# Nanobody variants against a bacterial nuclease-domain protein

The target is the bacterial Phage-Barnase-EndoU-ColicinE5/D-RelE like nuclease 2 domain-containing protein.

Target sequence: MHLVSSKNSVPIRLTDERWMHITTGHPEVADYLYEILATIENPDVIYEGNENGLIAAKSFPELNAKFVVVIYKEVSASDGFVINAFLSSKKQEFEKKKVLWKQLT

Starting nanobody, numbered sequentially along its chain: EVQLVESGGGLVQPGGSLTLSCAASGFTNSTANMAWYRQAPGKKRELVAYIKDEDDINYMKSVKGRFTISRDNAKNSVYLQMNSLRAEDTAVYYCAALVLITDGLYWGQGTLVTVSS

A model of the two together, with the target as the first chain:
């Protein structure tokens, strides 16, 4: 199990079972666990997700035109969990979403 | 009832070959993401190979070029052809299915592969 603090200082759990669910659904992220954790801890942007979920996104040099997307929930100030993660190149689909936080350049 | 039954594990020498089979029932395997995972003693279960359809196949780096995943829809089965086996390939191999309609991940009971001289 992995644990990382969100931008709101909420501990976010990624269980081994959830990780295998993610890699079976999105096998392209199987080598990018640490990038997923970094995306939660130090995102470029956080969007509002469905059903009170949160969407963190972060670009990495080794991914060229793709960025890491992590969908997660903050259940309380002291508990949260990862729902899904994947790589995307579809910036315009995310630009339609409400921005909750963004890293200043 | 979703069931996955692995077979084909055994003892093989380094450089040898083995074919694993996974028979699926309770769902049509072509409507699911199918994968092989493996778990060596004292290690976490890790993704080895994945097949969604004929054009969406991937492998972990250490097995690329040596392992081939395939699907036989007539037998509702998935296979893992393992060639050029090494000692580090020793593990229990698990078949996994992500049934997309239910978002459910299902596991077989595993089949042991031992690579030893």
């Amino acid at each position: 199990m992995h644990l990382v603090s969100s931008k709101n200082s909420v501990p976010i759990r990624l269980t081994d079972e959830r990780w295998m669910h993610i890699t079976t659904g999105h096998p392209e992220v199987a080598d990018y666990l640490y990038e997923i954790l970094a995306t939660i801890e130090n995102p470029d942007v956080i969007y509002e997700g469905n059903e009170n979920g949160l969407i963190a996104a972060k670009s990495f040099p080794e991914l060229n035109a793709k960025f890491v997307v992590v969908i997660y929930k903050e259940v309380s100030a002291s508990d949260g969990f990862v729902i899904n993660a994947f790589l995307s190149s579809k910036k315009q689909e995310f630009e339609k979403k409400k921005v909750l936080w963004k890293q200043l350049t | 009832e979703v069931q996955l039954v692995e077979s084909g594990g055994g003892l093989v020498q380094p450089g040898g070959s083995l074919t694993l089979s996974c028979a699926a029932s309770g769902f049509t395997n072509s409507t699911a993401n199918m994968a092989w995972y493996r778990q060596a003693p004292g290690k976490k279960r890790e993704l080895v190979a994945y097949i969604k359809d004929e054009d969406d196949i991937n492998y972990m780096k250490s097995v690329k070029g040596r392992f081939t995943i395939s699907r036989d829809n007539a037998k509702n089965s998935v296979y893992l052809q393992m060639n050029s086996l090494r000692a580090e390939d020793t593990a229990v191999y698990y078949c996994a299915a992500l049934v997309l309609i239910t978002d459910g991940l299902y596991w077989g009971q595993g089949t042991l592969v031992t690579v030893s001289s």

All structures and binding effects described here are computed predictions, not measurements.

## CDR3 and CDR1 around target residues 20 to 25

Q: What does L105I, in the nanobody's CDR3, do to the starting design?

A: It brings a large predicted loss. Binder L105 rests against target M20, H21 and T24, whereas the isoleucine variant cannot be placed on the target with confidence. Isoleucine is just as large and nonpolar but branches closer to the backbone, so shape probably matters here. The starting design remains the parent, the best design so far and the basis of the next trial.

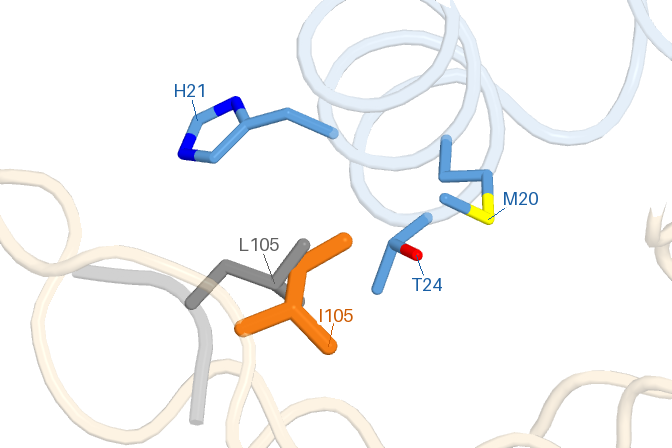
L105I beside target M20, H21 and T24, with the old side chain gray, the new one orange and target residues blue. Dashes in these pictures mark polar contacts in a single prediction; the text goes by what most predictions agree on, which may be fewer bonds.

Q: How does L105P fare?

A: Predicted binding is far weaker, and no reliable complex emerges. Proline has less reach than leucine, restricts the backbone and lacks an amide hydrogen, any of which could disturb the fit against the target helix.

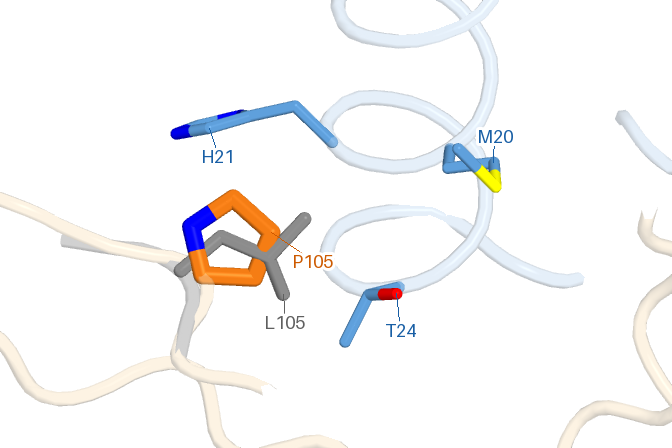
L105P laid onto the parent's pose, with target M20, H21 and T24.

Q: What about a long, charged side chain, as in L105R?

A: It is predicted to impair binding severely. The binding geometry becomes uncertain, perhaps because arginine puts extra length and a charge where leucine offered a compact nonpolar surface. The parent keeps L105.

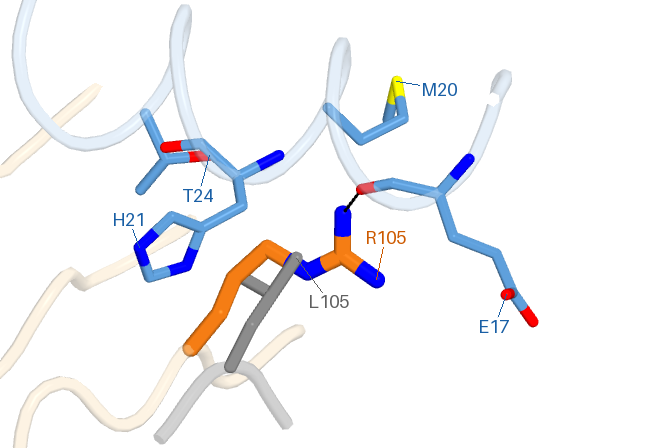
L105R with target E17, M20, H21 and T24.

Q: Over in CDR1, what follows from N33G?

A: A large predicted loss follows. Binder N33 makes a hydrogen bond to the backbone of target T24, and glycine has no side chain to supply it. That is a plausible cause, though the variant yields no trustworthy complex to inspect.

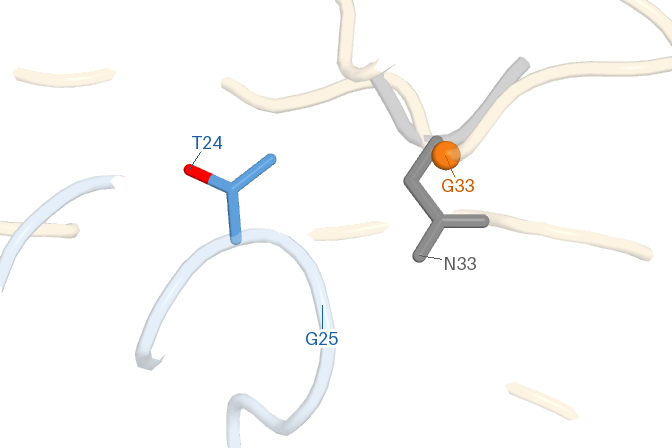
N33G with target T24 and G25.

Q: Suppose N33P is combined with D103E in CDR3?

A: The pair is expected to reduce affinity greatly. In the parent, N33 bonds to target T24, while D103 hydrogen-bonds to target H21 through both backbone and side chain. Proline removes the asparagine's amide and glutamate moves the acid farther out. The variant's placement is unresolved, and neither mutation can be blamed alone.

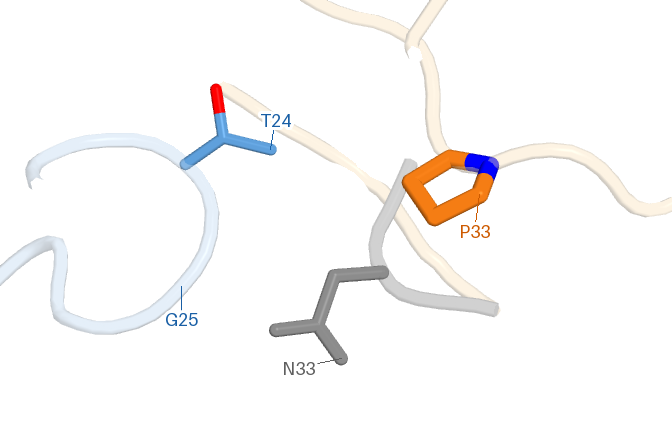
N33P with target T24 and G25.

Q: What happens when CDR3 takes V99D and G104D together?

A: Predicted binding is stronger, and this variant becomes the parent. Neither position touches the target consistently, before or after. Elsewhere, binder Y50 gains contact with target T24, while binder L105 loses contact with target M20. The aspartates may alter the loop's preferred shape, but the contacts neither explain the gain nor assign it to one mutation.

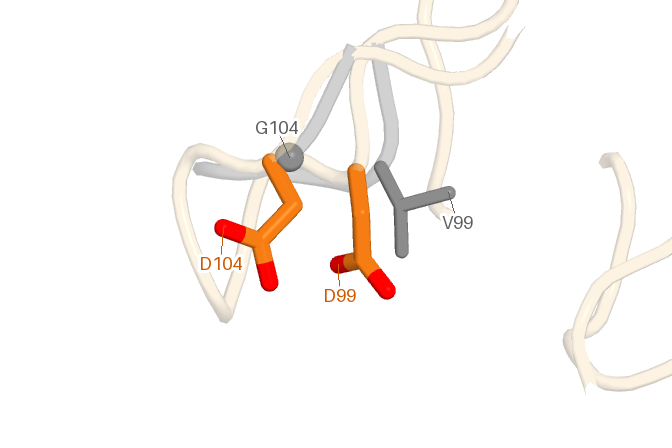
V99D and G104D, with no target residue close enough to be drawn.

Q: On this parent, what is the effect of L105W?

A: It is a large predicted loss. Leucine still meets target H21 and T24, but with tryptophan there is no dependable model of the complex. The indole ring may be too bulky for the space beside the helix.

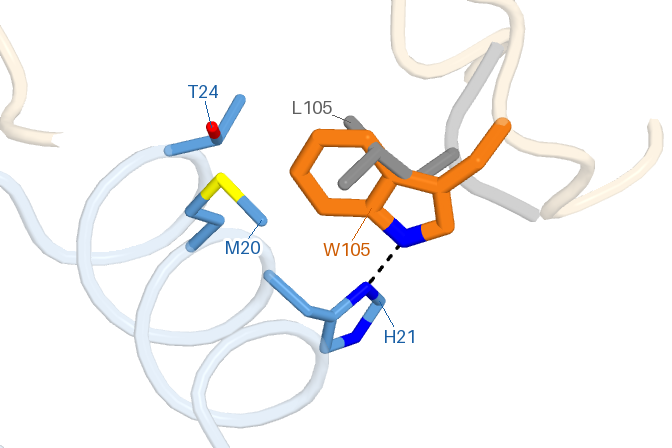
L105W with target M20, H21 and T24.

## CDR2 at target P27, CDR3 at target H21

Q: Where does Y50I, in CDR2, lead?

A: It is predicted to improve binding and is carried forward. Isoleucine keeps the tyrosine's contacts with target T24 and P27, and binder K52 now reaches P27 too. A smaller side chain at 50 may let its neighbors settle closer to the proline ring.

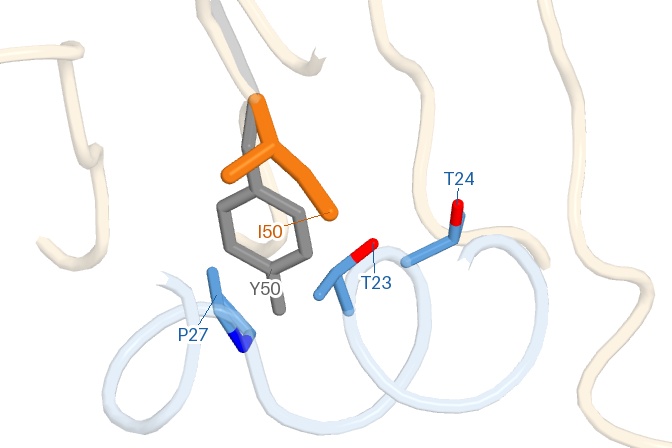
Y50I with target T23, T24 and P27.

Q: How does the neutral, polar mutation L105Q compare with the parent?

A: Its predicted binding is much weaker. Leucine's contacts with target H21 and T24 give way to an uncertain arrangement, and burying a polar amide there may be costly. Taken with isoleucine, proline, arginine and tryptophan, this suggests that the site needs both leucine's shape and its nonpolar character.

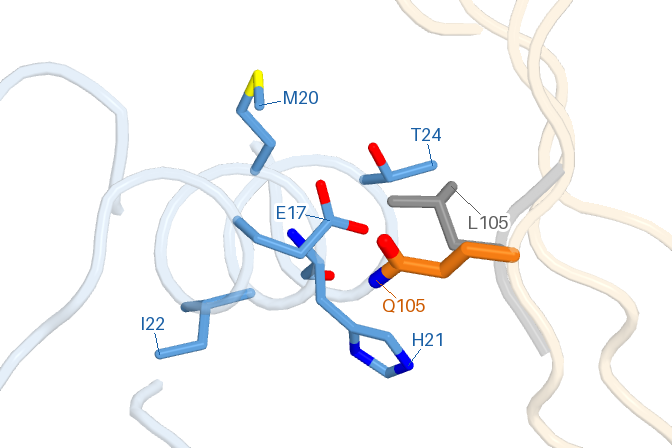
L105Q laid onto the parent's pose, with target E17, M20, H21, I22 and T24.

Q: What does D103T do?

A: It is expected to reduce affinity, so D103 stays. In this parent, residue 103 hydrogen-bonds to target H21 only through its own backbone, and threonine preserves that bond. The contacts therefore leave the loss unexplained, though aspartate's charge or its influence on loop shape could matter.

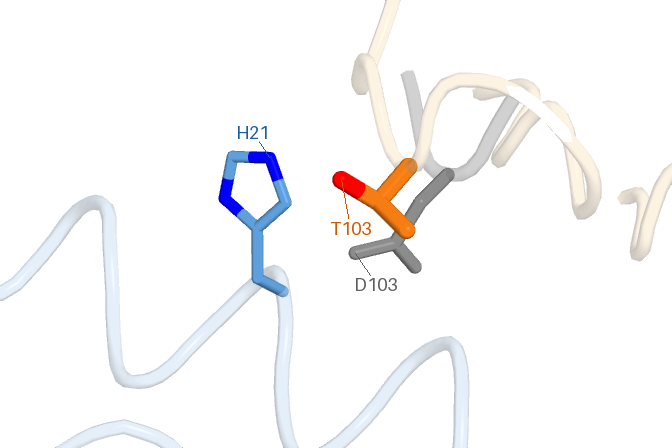
D103T with target H21.

Q: What comes of placing an aromatic ring in CDR2 with N58W?

A: The result is a predicted gain, and W58 joins the parent. Asparagine touched target P27, whereas tryptophan spans P27 and A30. Binder L47 also picks up target T23, although binder Y37 loses its hydrogen bond to the backbone of target T24. A broad ring suits the nonpolar surfaces of proline and alanine, which probably outweighs the lost bond.

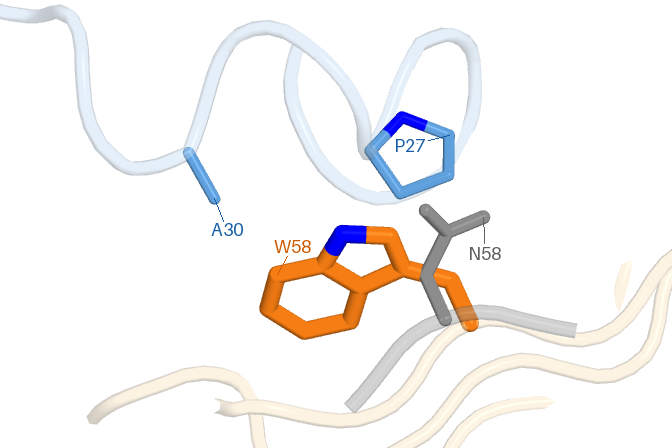
N58W with target P27 and A30.

## The binder's loops and target residues 21 to 30

Q: Does I101E, in CDR3, change anything?

A: Predicted binding is essentially unchanged, and the parent stands. Neither isoleucine nor glutamate has a lasting contact with the target, which may be why such different chemistry is tolerated.

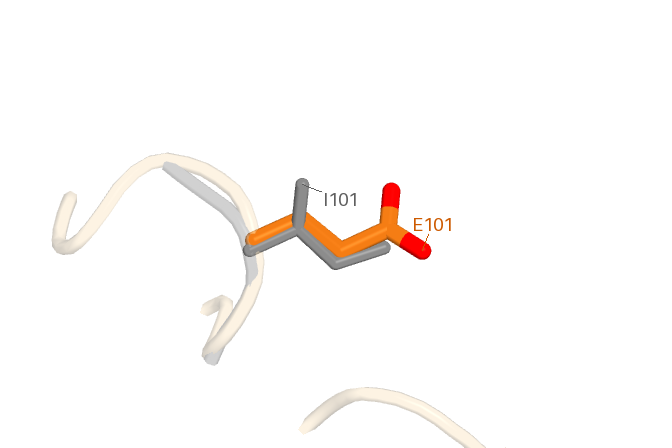
I101E, with no target residue near enough to show.

Q: And K52Q, in CDR2?

A: Expected affinity stays about level, so K52 is retained. Lysine lies against target P27 and hydrogen-bonds to the backbone of target G25, while glutamine keeps only the P27 contact. Apparently neither that bond nor the positive charge is essential.

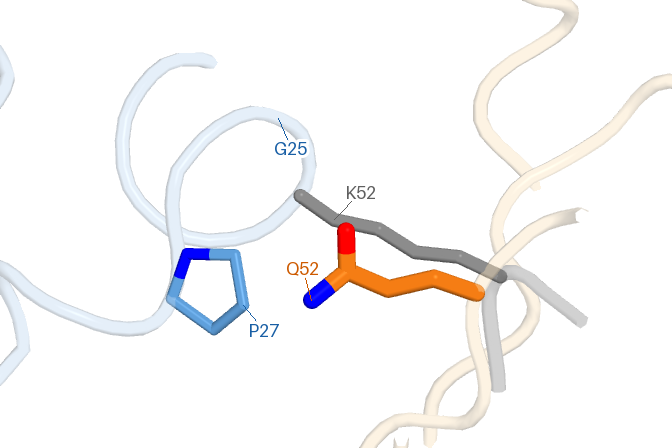
K52Q with target G25 and P27.

Q: How does the design respond to W58D?

A: The mutation is predicted to impair binding sharply. It removes the ring that covers target P27 and A30, and the nanobody no longer finds a convincing position. Aspartate is close in size to the earlier asparagine, which did support a modelled complex, so its charge may add to the cost beside this nonpolar patch.

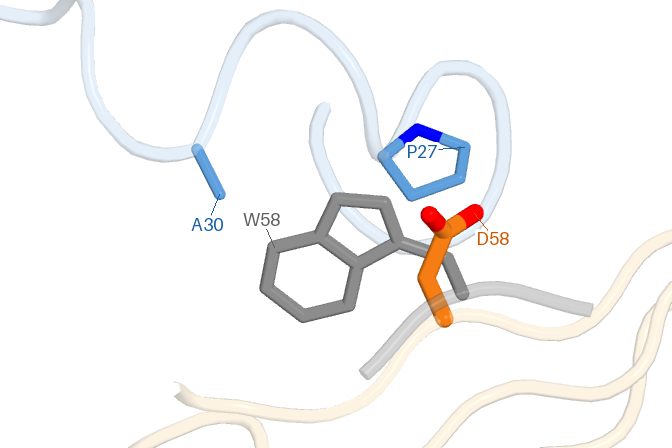
W58D with target P27 and A30.

Q: What does N29F bring to CDR1?

A: It makes no appreciable difference to predicted binding and is not kept. Binder L105 regains contact with target M20, but residue 29 forms no persistent contact as either asparagine or phenylalanine. The new ring seems to have no target surface to cover.

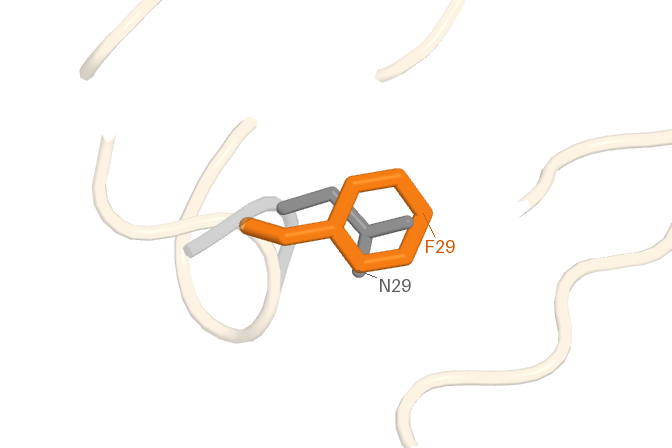
N29F, with no target residue within drawing range.

Q: What if CDR3 carries D104S?

A: Predicted binding is about the same, and the parent keeps D104. Neither side chain steadily engages the target, though binder L105 again recovers target M20. Aspartate at 104 thus looks dispensable in this background, which still does not prove that V99D alone produced the earlier gain.

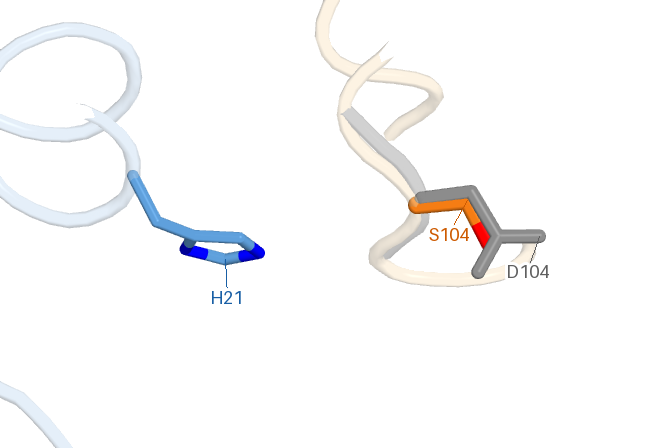
D104S with target H21.

Q: How do K52Y and D104T behave together?

A: They produce a large predicted loss. The parent's K52 meets target G25 and P27, while D104 has no regular partner, and the variant's complex is too uncertain to read. Since glutamine at 52 and serine at 104 were tolerated, tyrosine's bulk or threonine's branching could be responsible, but this trial cannot separate them.

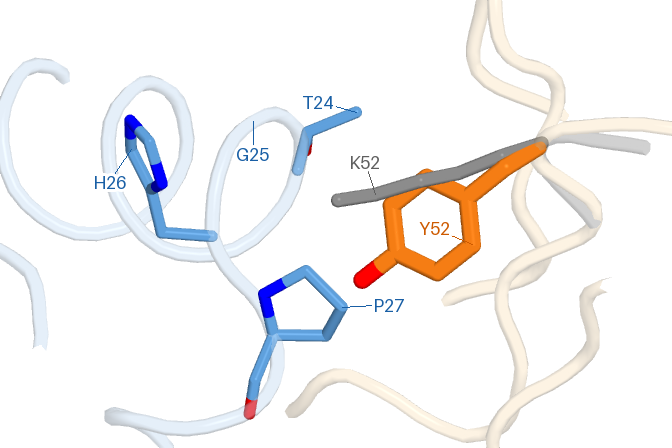
K52Y laid onto the parent's pose, with target T24, G25, H26 and P27.

Q: What happens when D103G removes a side chain from CDR3?

A: Predicted binding is weaker, and the mutation is dropped. Glycine, like threonine, keeps the hydrogen bond from its backbone to target H21. Both results suggest that aspartate contributes something the direct contacts do not reveal.

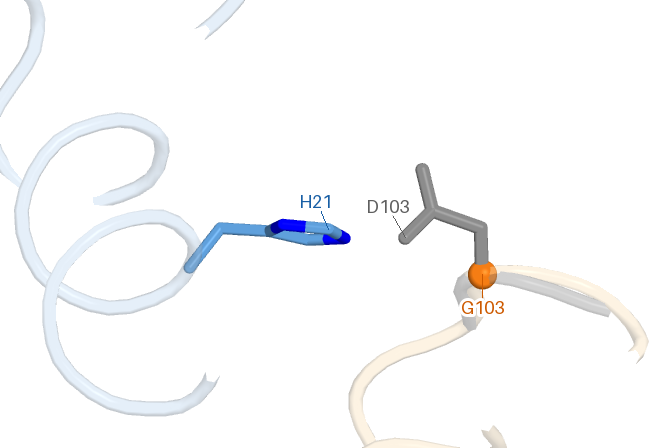
D103G with target H21.

Q: Back in CDR2, what is the outcome of I50S?

A: It is expected to enhance affinity, and the variant becomes the parent. Serine gives up isoleucine's contact with target T24 but still touches P27. Meanwhile binder Y37 recovers its hydrogen bond to the T24 backbone, and binder W58 gains one to the P27 backbone. From tyrosine to isoleucine to serine, shrinking residue 50 seems to give nearby side chains room to fit.

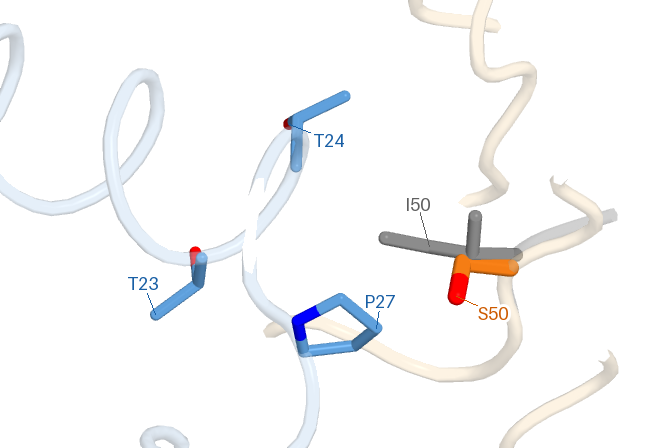
I50S with target T23, T24 and P27.

## The whole interface

The best design overall carries Y50S, N58W, V99D and G104D. Its predicted binding is far stronger than that of the start, and its interface is modelled with confidence.

Final sequence: EVQLVESGGGLVQPGGSLTLSCAASGFTNSTANMAWYRQAPGKKRELVASIKDEDDIWYMKSVKGRFTISRDNAKNSVYLQMNSLRAEDTAVYYCAALDLITDDLYWGQGTLVTVSS

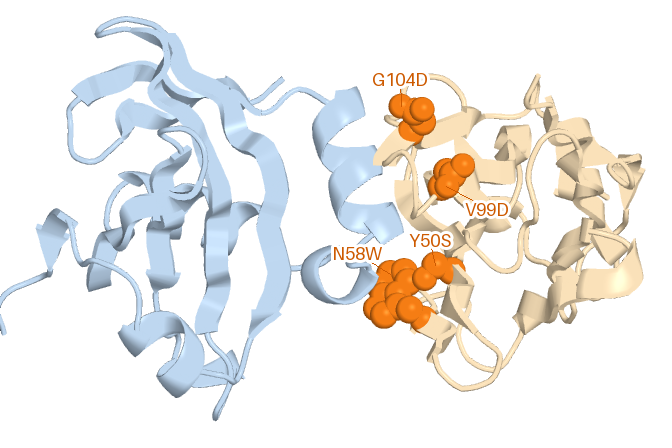
The final complex, with the target pale blue, the binder pale orange and side chains that differ from the start shown as orange spheres.

Along the target's helical M20, H21 and T24, the predictions favor closely fitted nonpolar side chains, above all leucine at binder position 105. Binder L98 shares H21 and T24, while binder R45 and W107 lie against M20. Also from the framework, Y37 hydrogen-bonds to target M20, T23 and T24, K44 forms a salt bridge with target D16, and L47 touches target T23 and P27. These supporting positions were never mutated, so their preferences are untested. Among the polar contacts, the predictions favor asparagine at 33, facing the T24 backbone, and aspartate at 103, beside H21.

Around target P27 and A30, they favor a broad aromatic ring at binder position 58, a small residue at 50 and a flexible one, lysine or glutamine, at 52. Away from direct contact, the V99D and G104D pair is favored, while positions 29, 101 and 104 each tolerate the single mutation tried there.

The predictions argue against changing the shape or polarity of L105, stripping the amide from N33, putting an acid at 58, replacing D103 with threonine or glycine, and combining K52Y with D104T.